A nanobody against a HigA family antidote protein

The binder covered a surface formed by two helices of the target, one rich in glutamate and one largely uncharged, together with neighbouring loops and the extended start of the chain. The target was a HigA family addiction module antidote protein from a Chloroflexota bacterium, possibly a single domain of it. All structures here were computer models, and all binding outcomes were predicted from them rather than measured.

Target sequence: MATKQQIETDALIPPGEHLREELEARGLTQKELARRMGRPPQVVSEICRGKREITADIALDLERALETPAYIWMNLESQYQLRLARQRRQLSATG

Starting nanobody: QVQLQESGGGLVQAGGSLRLSCAASGNKYDLLILGWYRQAPGKEREFVAAITSRGRTYYADSVKGRFTISRDNAKNTVYLQMNSLKPEDTAVYYCASISANYWGQGTQVTVSS

Here is the predicted structure of the unmutated complex.
């Protein structure tokens, strides 16, 4: 029987939450960001909702559109995806 | 280069308070999201709190209502006010740049019963 480990789920900082905060602070809509990125608005909305990963190409588009360096987006996405994967593996080990 | 220097750790009795500080340096993007992690003996490092450069805060459930994170952007310093401390809060506390994925060297907090 595996020992259940408490996972701090509210400790995850989803890249989409950070993106929404940046848009609000800058007074930008998701539609305007998509235009700056050269991407369909659905790409931006899916990122904000956590339904689409930030690829390196998307991170470069975000850098061009928002000036935030691509490596920041990649770090946040990488940390987020790793924490999600650990949570899934933890639940599988206990379930 | 990101540099993070923690201070303020020490020994405190249960129910007491302690304030940690973290002097940070680096470019503004490497300092976008700063925070604290902790690691108790024999356990994995766990998230405690984070604050963005715009002031949005995040807390682990185990510390909500007891710990308060703040930052002074003019000094590039992040603070963790820890109240109502419990023995289970005993750990090495690490300042971190979450956005740059970098941690400091840590400061020991010991809460005695």
């Amino acid at each position: 029987m595996a020992t259940k480990q408490q996972i701090e789920t509210d400790a995850l900082i989803p890249p989409g939450e950070h993106l929404r905060e940046e848009l609000e602070a800058r007074g930008l809509t998701q539609k305007e960001l998509a235009r700056r990125m050269g991407r369909p608005p659905q790409v931006v909305s899916e990122i904000c909702r956590g339904k689409r990963e930030i690829t390196a190409d998307i991170a470069l588009d975000l850098e061009r559109a928002l000036e935030t360096p691509a490596y920041i987006w990649m770090n946040l996405e990488s940390q987020y995806q790793l924490r999600l994967a650990r949570q899934r593996r933890q639940l599988s080990a206990t379930g | 280069q990101v540099q993070l220097q923690e201070s303020g750790g020490g020994l405190v009795q249960a129910g007491g308070s302690l304030r940690l500080s973290c002097a940070a340096s680096g470019n503004k993007y490497d300092l976008l999201i700063l925070g604290w992690y902790r690691q108790a003996p024999g356990k994995e490092r766990e998230f405690v709190a984070a604050i963005t450069s715009r002031g949005r805060t995040y807390y682990a459930d185990s510390v909500k209502g007891r710990f308060t994170i703040s930052r002074d952007n003019a000094k590039n310093t992040v603070y963790l006010q820890m109240n109502s401390l419990k023995p289970e809060d005993t750990a090495v506390y690490y300042c971190a740049s979450i956005s740059a994925n970098y941690w400091g060297q840590g400061t020991q907090v010991t809460v005695s019963s």

Residues were numbered sequentially along each chain, without an antibody scheme. Each variant was built on the running best, initially the starting nanobody, and compared with it.

R56N changed the binder's CDR2 residue Arg56, which formed a salt bridge with target Glu17 and rested against Glu21. The variant ranked about level and was not kept. Asn56 stayed against Glu21 and hydrogen-bonded to it, perhaps making up for the lost charge pair.

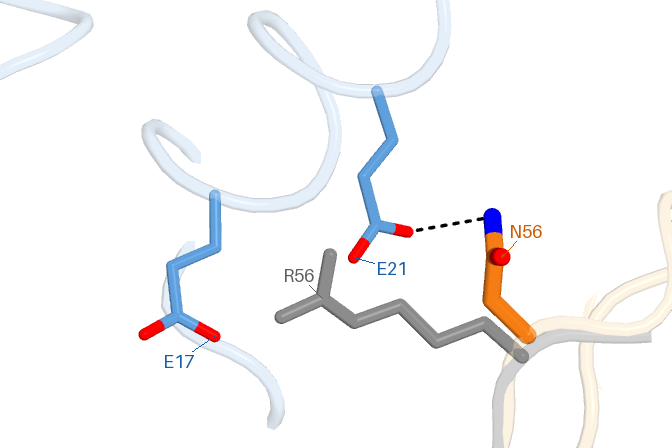
R56N beside target Glu17 and Glu21, with the old side chain gray, the new one orange and target residues blue. Each close-up shows one of several predicted models, with close polar atoms joined by dashes; some don't hold up in repeat predictions, and the text doesn't count them.

Y29T replaced Tyr29 in CDR1, whose ring lay across target Glu67, Thr68, Pro69 and Ile72. The modelled interaction got weaker. Thr29 reached only Pro69, probably being too short to cover this patch where a loop enters a helix.

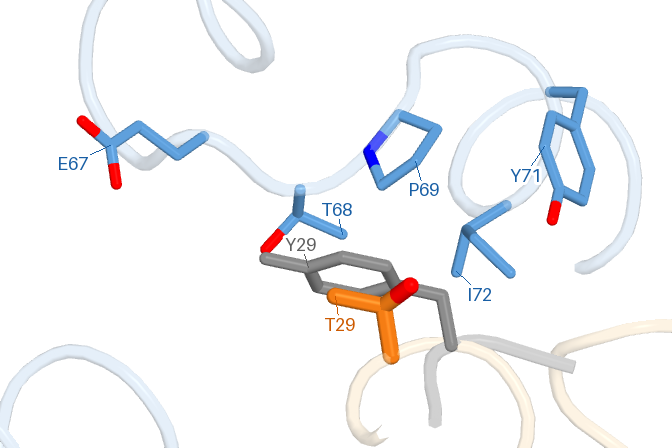
Y29T with target Glu67, Thr68, Pro69, Tyr71 and Ile72.

N101G removed a CDR3 side chain that only brushed target Asn75 and Gln79. Predicted affinity was essentially unchanged. Gly101 lay loosely near target Gln5 to Ile7 and Gln79, while binder Gln105 gained a hydrogen bond to target Thr3. The asparagine apparently contributed little in this design.

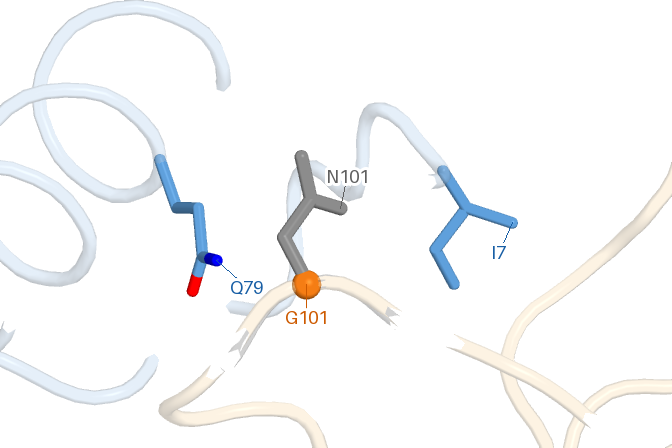
N101G with target Ile7 and Gln79, the old binder laid onto the new pose.

I33L altered Ile33 in CDR1, which sat on the hydrophobic target residues Ile13 and Leu76. The variant scored alongside the running best. Leu33 held Ile13 but not Leu76, and binder Arg54 lost its salt bridge to target Glu22. Keeping a similar greasy side chain seemed to be enough.

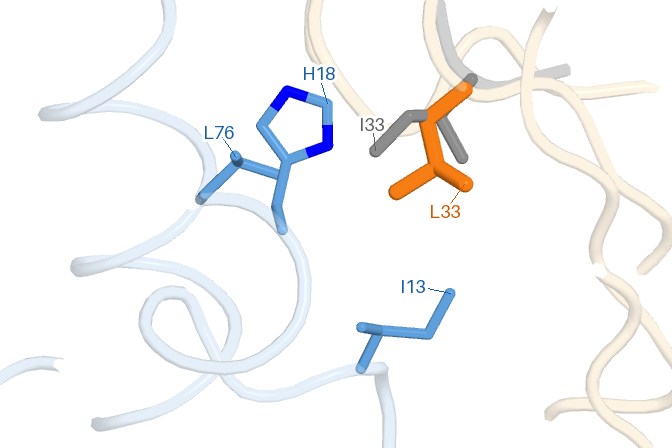
I33L with target Ile13, His18 and Leu76.

R54Y and A100S came together. Arg54 in CDR2 lay on target Glu21 and Ala25 and paired with Glu22, but was also near the like-charged Arg26; Ala100 in CDR3 grazed target Asn75. The ranking hardly moved. Tyr54 covered Glu21, Glu22 and Ala25 and hydrogen-bonded to Glu22, while Ser100 stayed peripheral. Losing both an attraction and a repulsion may have evened out.

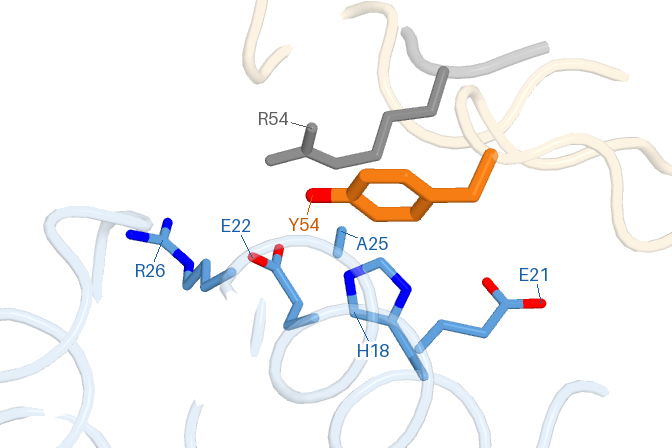
R54Y with target His18, Glu21, Glu22, Ala25 and Arg26.

A100S was then made alone, at the same glancing contact with target Asn75. It was predicted neither to improve nor to impair binding, and the starting design remained the running best. Ser100 still made little contact. Elsewhere, binder Tyr37 and Asn101 engaged the target loop from Thr9 to Ala11 and Tyr29 left target Glu67, with no evident net effect.

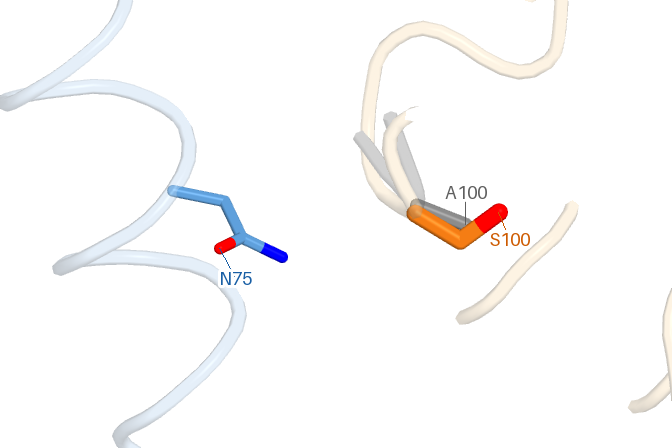
A100S with target Asn75, the old binder laid onto the new pose.

Y29L and A50L replaced the ring on the target's Glu67 to Ile72 patch and a CDR2 alanine that just reached target Ile13. The variant scored far below the running best. It could not be placed reliably on the target, so there were no new contacts to interpret. Loss of the ring and crowding at position 50 were both possible causes.

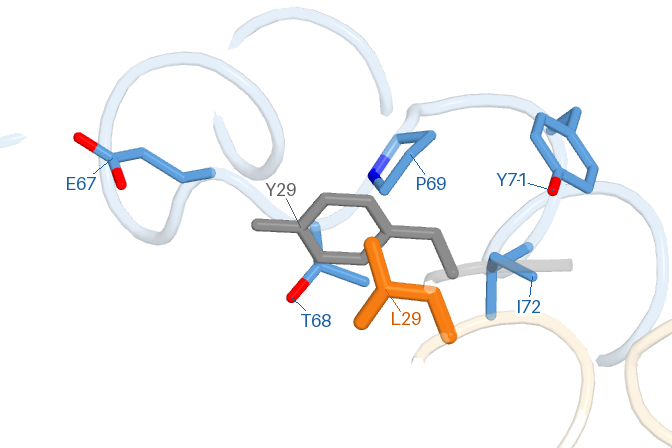
Y29L with target Glu67, Thr68, Pro69, Tyr71 and Ile72.

Y29L was next paired with Y59K, at a CDR2 tyrosine in faint contact with target Asp10. Predicted affinity was much lower, and again no dependable binding arrangement emerged. The shared mutation cast suspicion on Leu29, although it was never tested alone.

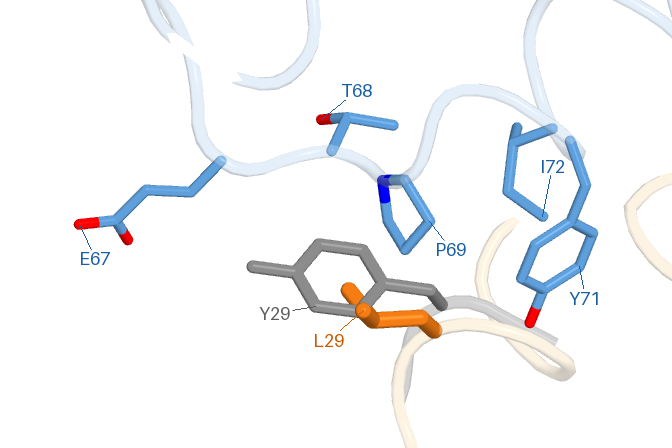
Y29L with target Glu67, Thr68, Pro69, Tyr71 and Ile72, the variant laid onto the earlier design's pose.

R54Y and S99A changed the arginine near target Glu22 and Arg26, and a CDR3 serine that touched target Ile72 and hydrogen-bonded to Asn75 through its backbone. The pair was predicted to improve binding and became the running best. Tyr54 lay along Glu21, Glu22 and Ala25, Ala99 kept both of the serine's interactions, and binder Tyr37 gained a hydrogen bond to target Thr9. A methyl group plausibly suited Ile72 better than a hydroxyl. The earlier neutral result with Tyr54 hinted at a role for Ala99, but no variant isolated it.

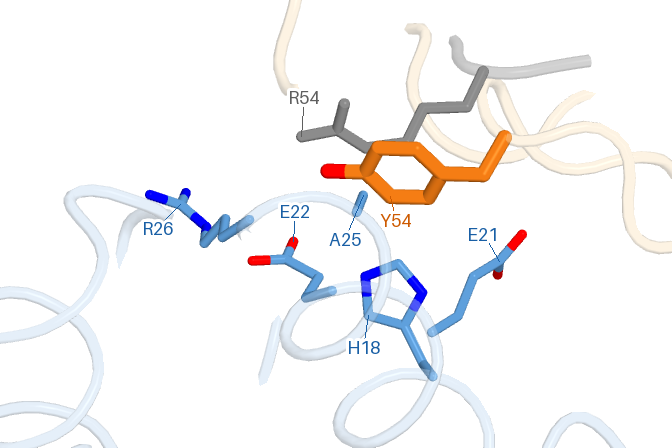
R54Y with target His18, Glu21, Glu22, Ala25 and Arg26.

Y29T and Y102R replaced the CDR1 ring again, along with a CDR3 tyrosine resting on target Gln5. The modelled interaction got much weaker. Thr29 retained only Pro69, Arg102 found no lasting partner, and the bond from Tyr37 to target Thr9 disappeared. The drop exceeded that of Y29T alone in the starting design, suggesting that Tyr102 mattered too.

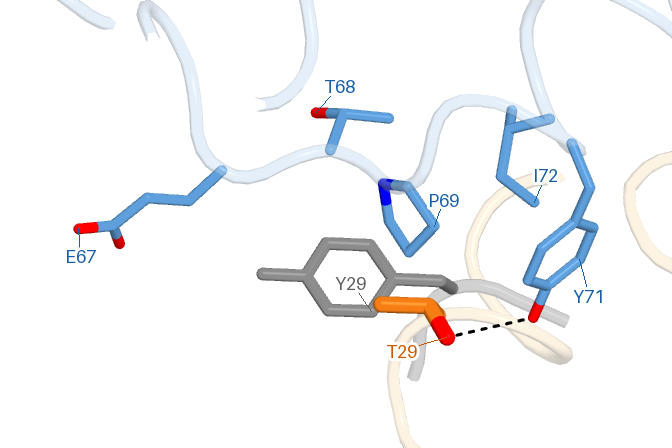
Y29T with target Glu67, Thr68, Pro69, Tyr71 and Ile72.

Y54I and Y102N exchanged the tyrosines on the target's glutamate-rich helix and on its Gln5. This variant ranked lower. Ile54 touched only Glu21, Asn102 made no consistent contact, and the binder shifted on the target. Either smaller side chain could have cost useful surface coverage.

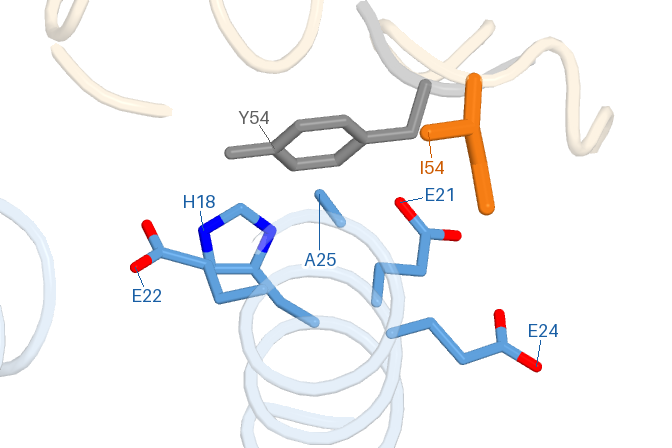
Y54I with target His18, Glu21, Glu22, Glu24 and Ala25.

T52N altered Thr52 in CDR2, which leaned on target Glu21 and hydrogen-bonded to it. The variant scored about the same and was set aside. Asn52 scarcely reached Glu21, while binder Tyr58 settled against target Glu17. The threonine's bond seemed dispensable, perhaps because its neighbours also held this helix.

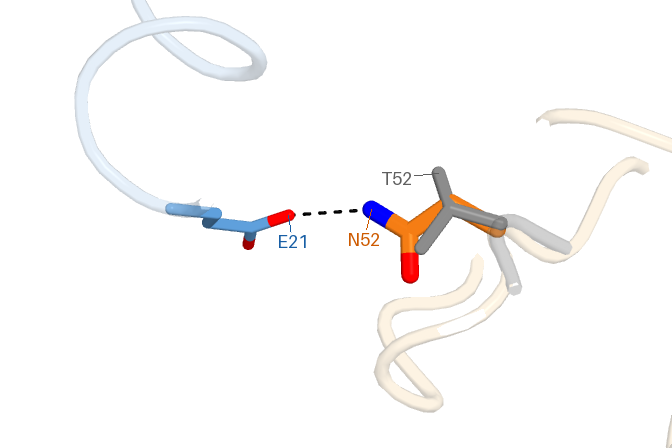
T52N with target Glu21.

D30Q and G55P changed a CDR1 aspartate hydrogen-bonded to target Tyr71 and a CDR2 glycine at the fringe of target Glu21. Together they were predicted to impair binding. Gln30 only skimmed Tyr71, Pro55 had no stable contact, and binder Tyr37 came away from target Thr9. The missing Tyr71 bond could have been responsible, as could proline's constraint on the loop.

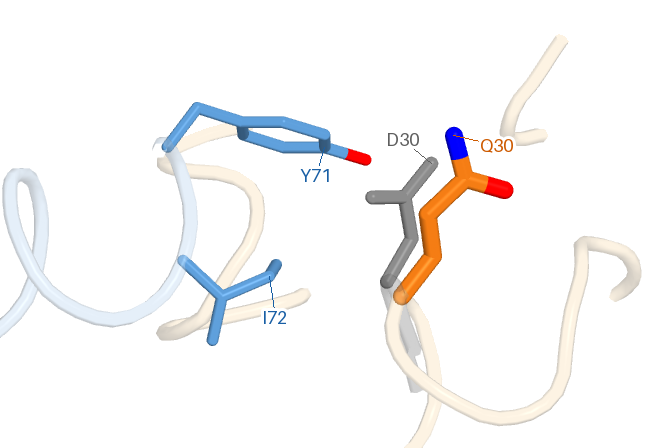
D30Q with target Tyr71 and Ile72.

Y58R and A99S replaced the CDR2 tyrosine that lay on target Ile13 and hydrogen-bonded to Glu17, and restored serine beside target Ile72 and Asn75. Predicted affinity was lower. Arg58 kept Ile13 and formed salt bridges with Glu17 and Glu21, and Ser99 matched the alanine's contacts. However, the binder moved, separating Tyr37 from target Thr9 and breaking the bond between Thr52 and target Glu21. The added charge pairs evidently did not offset the shift or the return to serine.

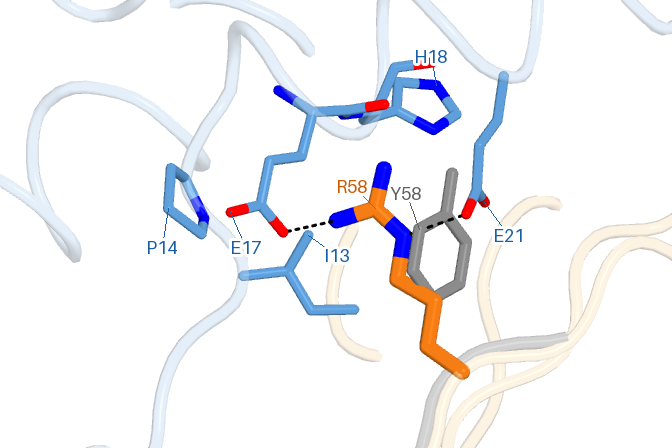
Y58R with target Ile13, Pro14, Glu17, His18 and Glu21, the old binder laid onto the new pose.

Y29F and A100M took the hydroxyl from the ring on the Pro69 patch and enlarged the alanine near target Asn75. The variant scored below the running best. Phe29 preserved the ring's contacts and binder Arg56 gained a backbone bond to target Glu21, but Met100 pressed on target Tyr71, which lost its hydrogen bond to binder Asp30. Methionine may have disturbed that bond, though a cost from the missing hydroxyl could not be excluded.

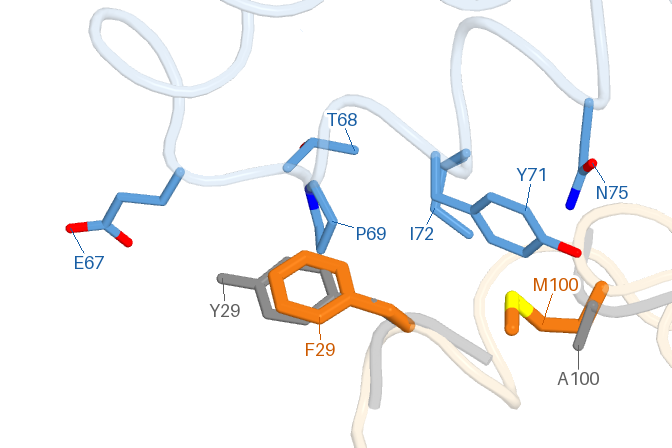
Y29F and A100M with target Glu67, Thr68, Pro69, Tyr71, Ile72 and Asn75.

Y54H replaced the tyrosine spanning target Glu21, Glu22 and Ala25. The modelled interaction was about as strong as before, and Tyr54 was retained. His54 lay on Glu21 and Ala25 and hydrogen-bonded to Glu22, so a smaller polar ring appeared able to do the same job.

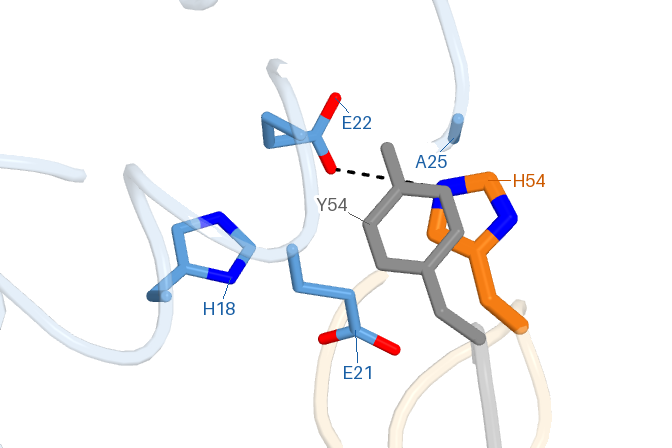
Y54H with target His18, Glu21, Glu22 and Ala25.

S53R changed a CDR2 serine with no persistent target contact. The variant ranked higher and became the running best. Arg53 also stayed clear of the target, but binder Ile33 gained target His18, and Arg56 made a backbone bond to target Glu21 while nearing the like-charged Arg20. Direct contacts did not explain the gain; a subtle loop adjustment or longer-range attraction to the acidic helix might have.

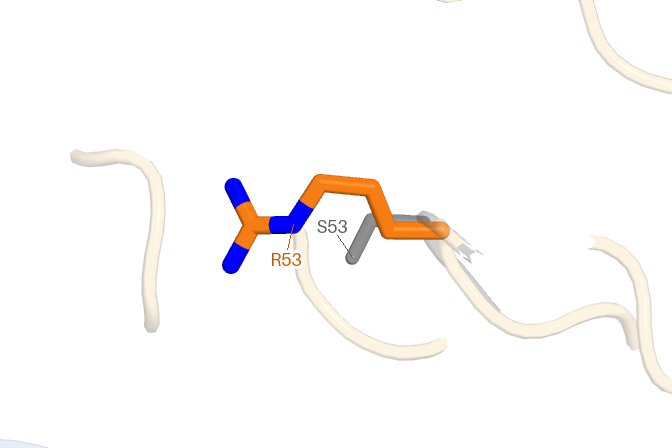
S53R, with no target residue close enough to be drawn.

D30Y replaced the aspartate hydrogen-bonded to target Tyr71. Binding was predicted to suffer. Tyr30 rested against Tyr71 without that bond, and new hydrogen bonds from binder Tyr29 to the target's Glu67 backbone and from Tyr58 to target Glu17 did not compensate. A short, charged acceptor seemed to suit Tyr71 better than another ring.

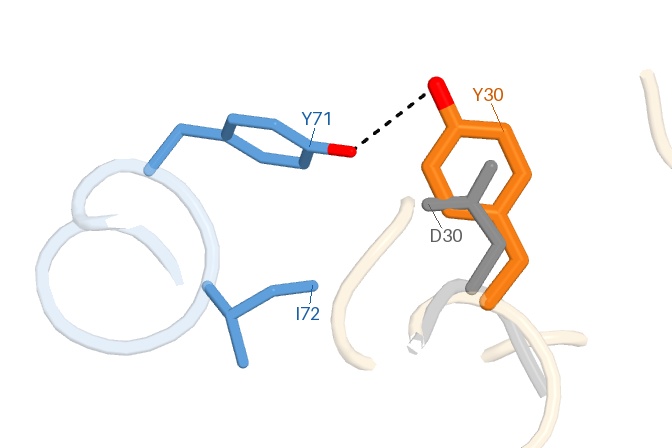
D30Y with target Tyr71 and Ile72.

The best design overall carried S53R, R54Y and S99A. It ranked above the start, with moderate confidence in its modelled interface.

Final nanobody: QVQLQESGGGLVQAGGSLRLSCAASGNKYDLLILGWYRQAPGKEREFVAAITRYGRTYYADSVKGRFTISRDNAKNTVYLQMNSLKPEDTAVYYCASIAANYWGQGTQVTVSS

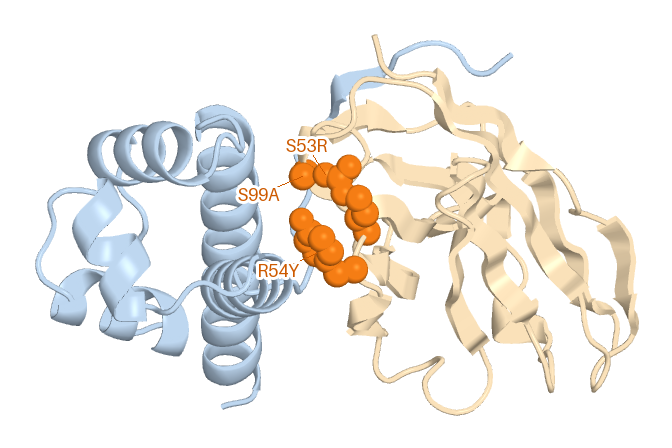
The final complex, with the target pale blue, the binder pale orange and side chains that differ from the start as orange spheres.

For this target, the predictions favored tyrosine at binder position 29, over the patch around target Pro69, and aspartate at 30, bonded to target Tyr71. Hydrophobic residues at 33 and 98, with Tyr58, covered target Ile13. Small residues suited 99 and 100 beside target Ile72 and Asn75, with alanine at 99 the likelier preference. Along the acidic helix, tyrosine or histidine served at 54 and arginine helped indirectly at 53, while 52 and 56 tolerated asparagine. In the final model, binder Tyr37 and Asn101 to Trp103 held the target's early residues, partly through backbone pairing. The predictions argued against nonaromatic residues at 29 and against losing the Tyr71 hydrogen bond. Less certainly, since these mutations came in pairs, they also argued against replacing Tyr102, adding bulk at 50 or 100, placing proline at 55, or trading Tyr58 for extra salt bridges.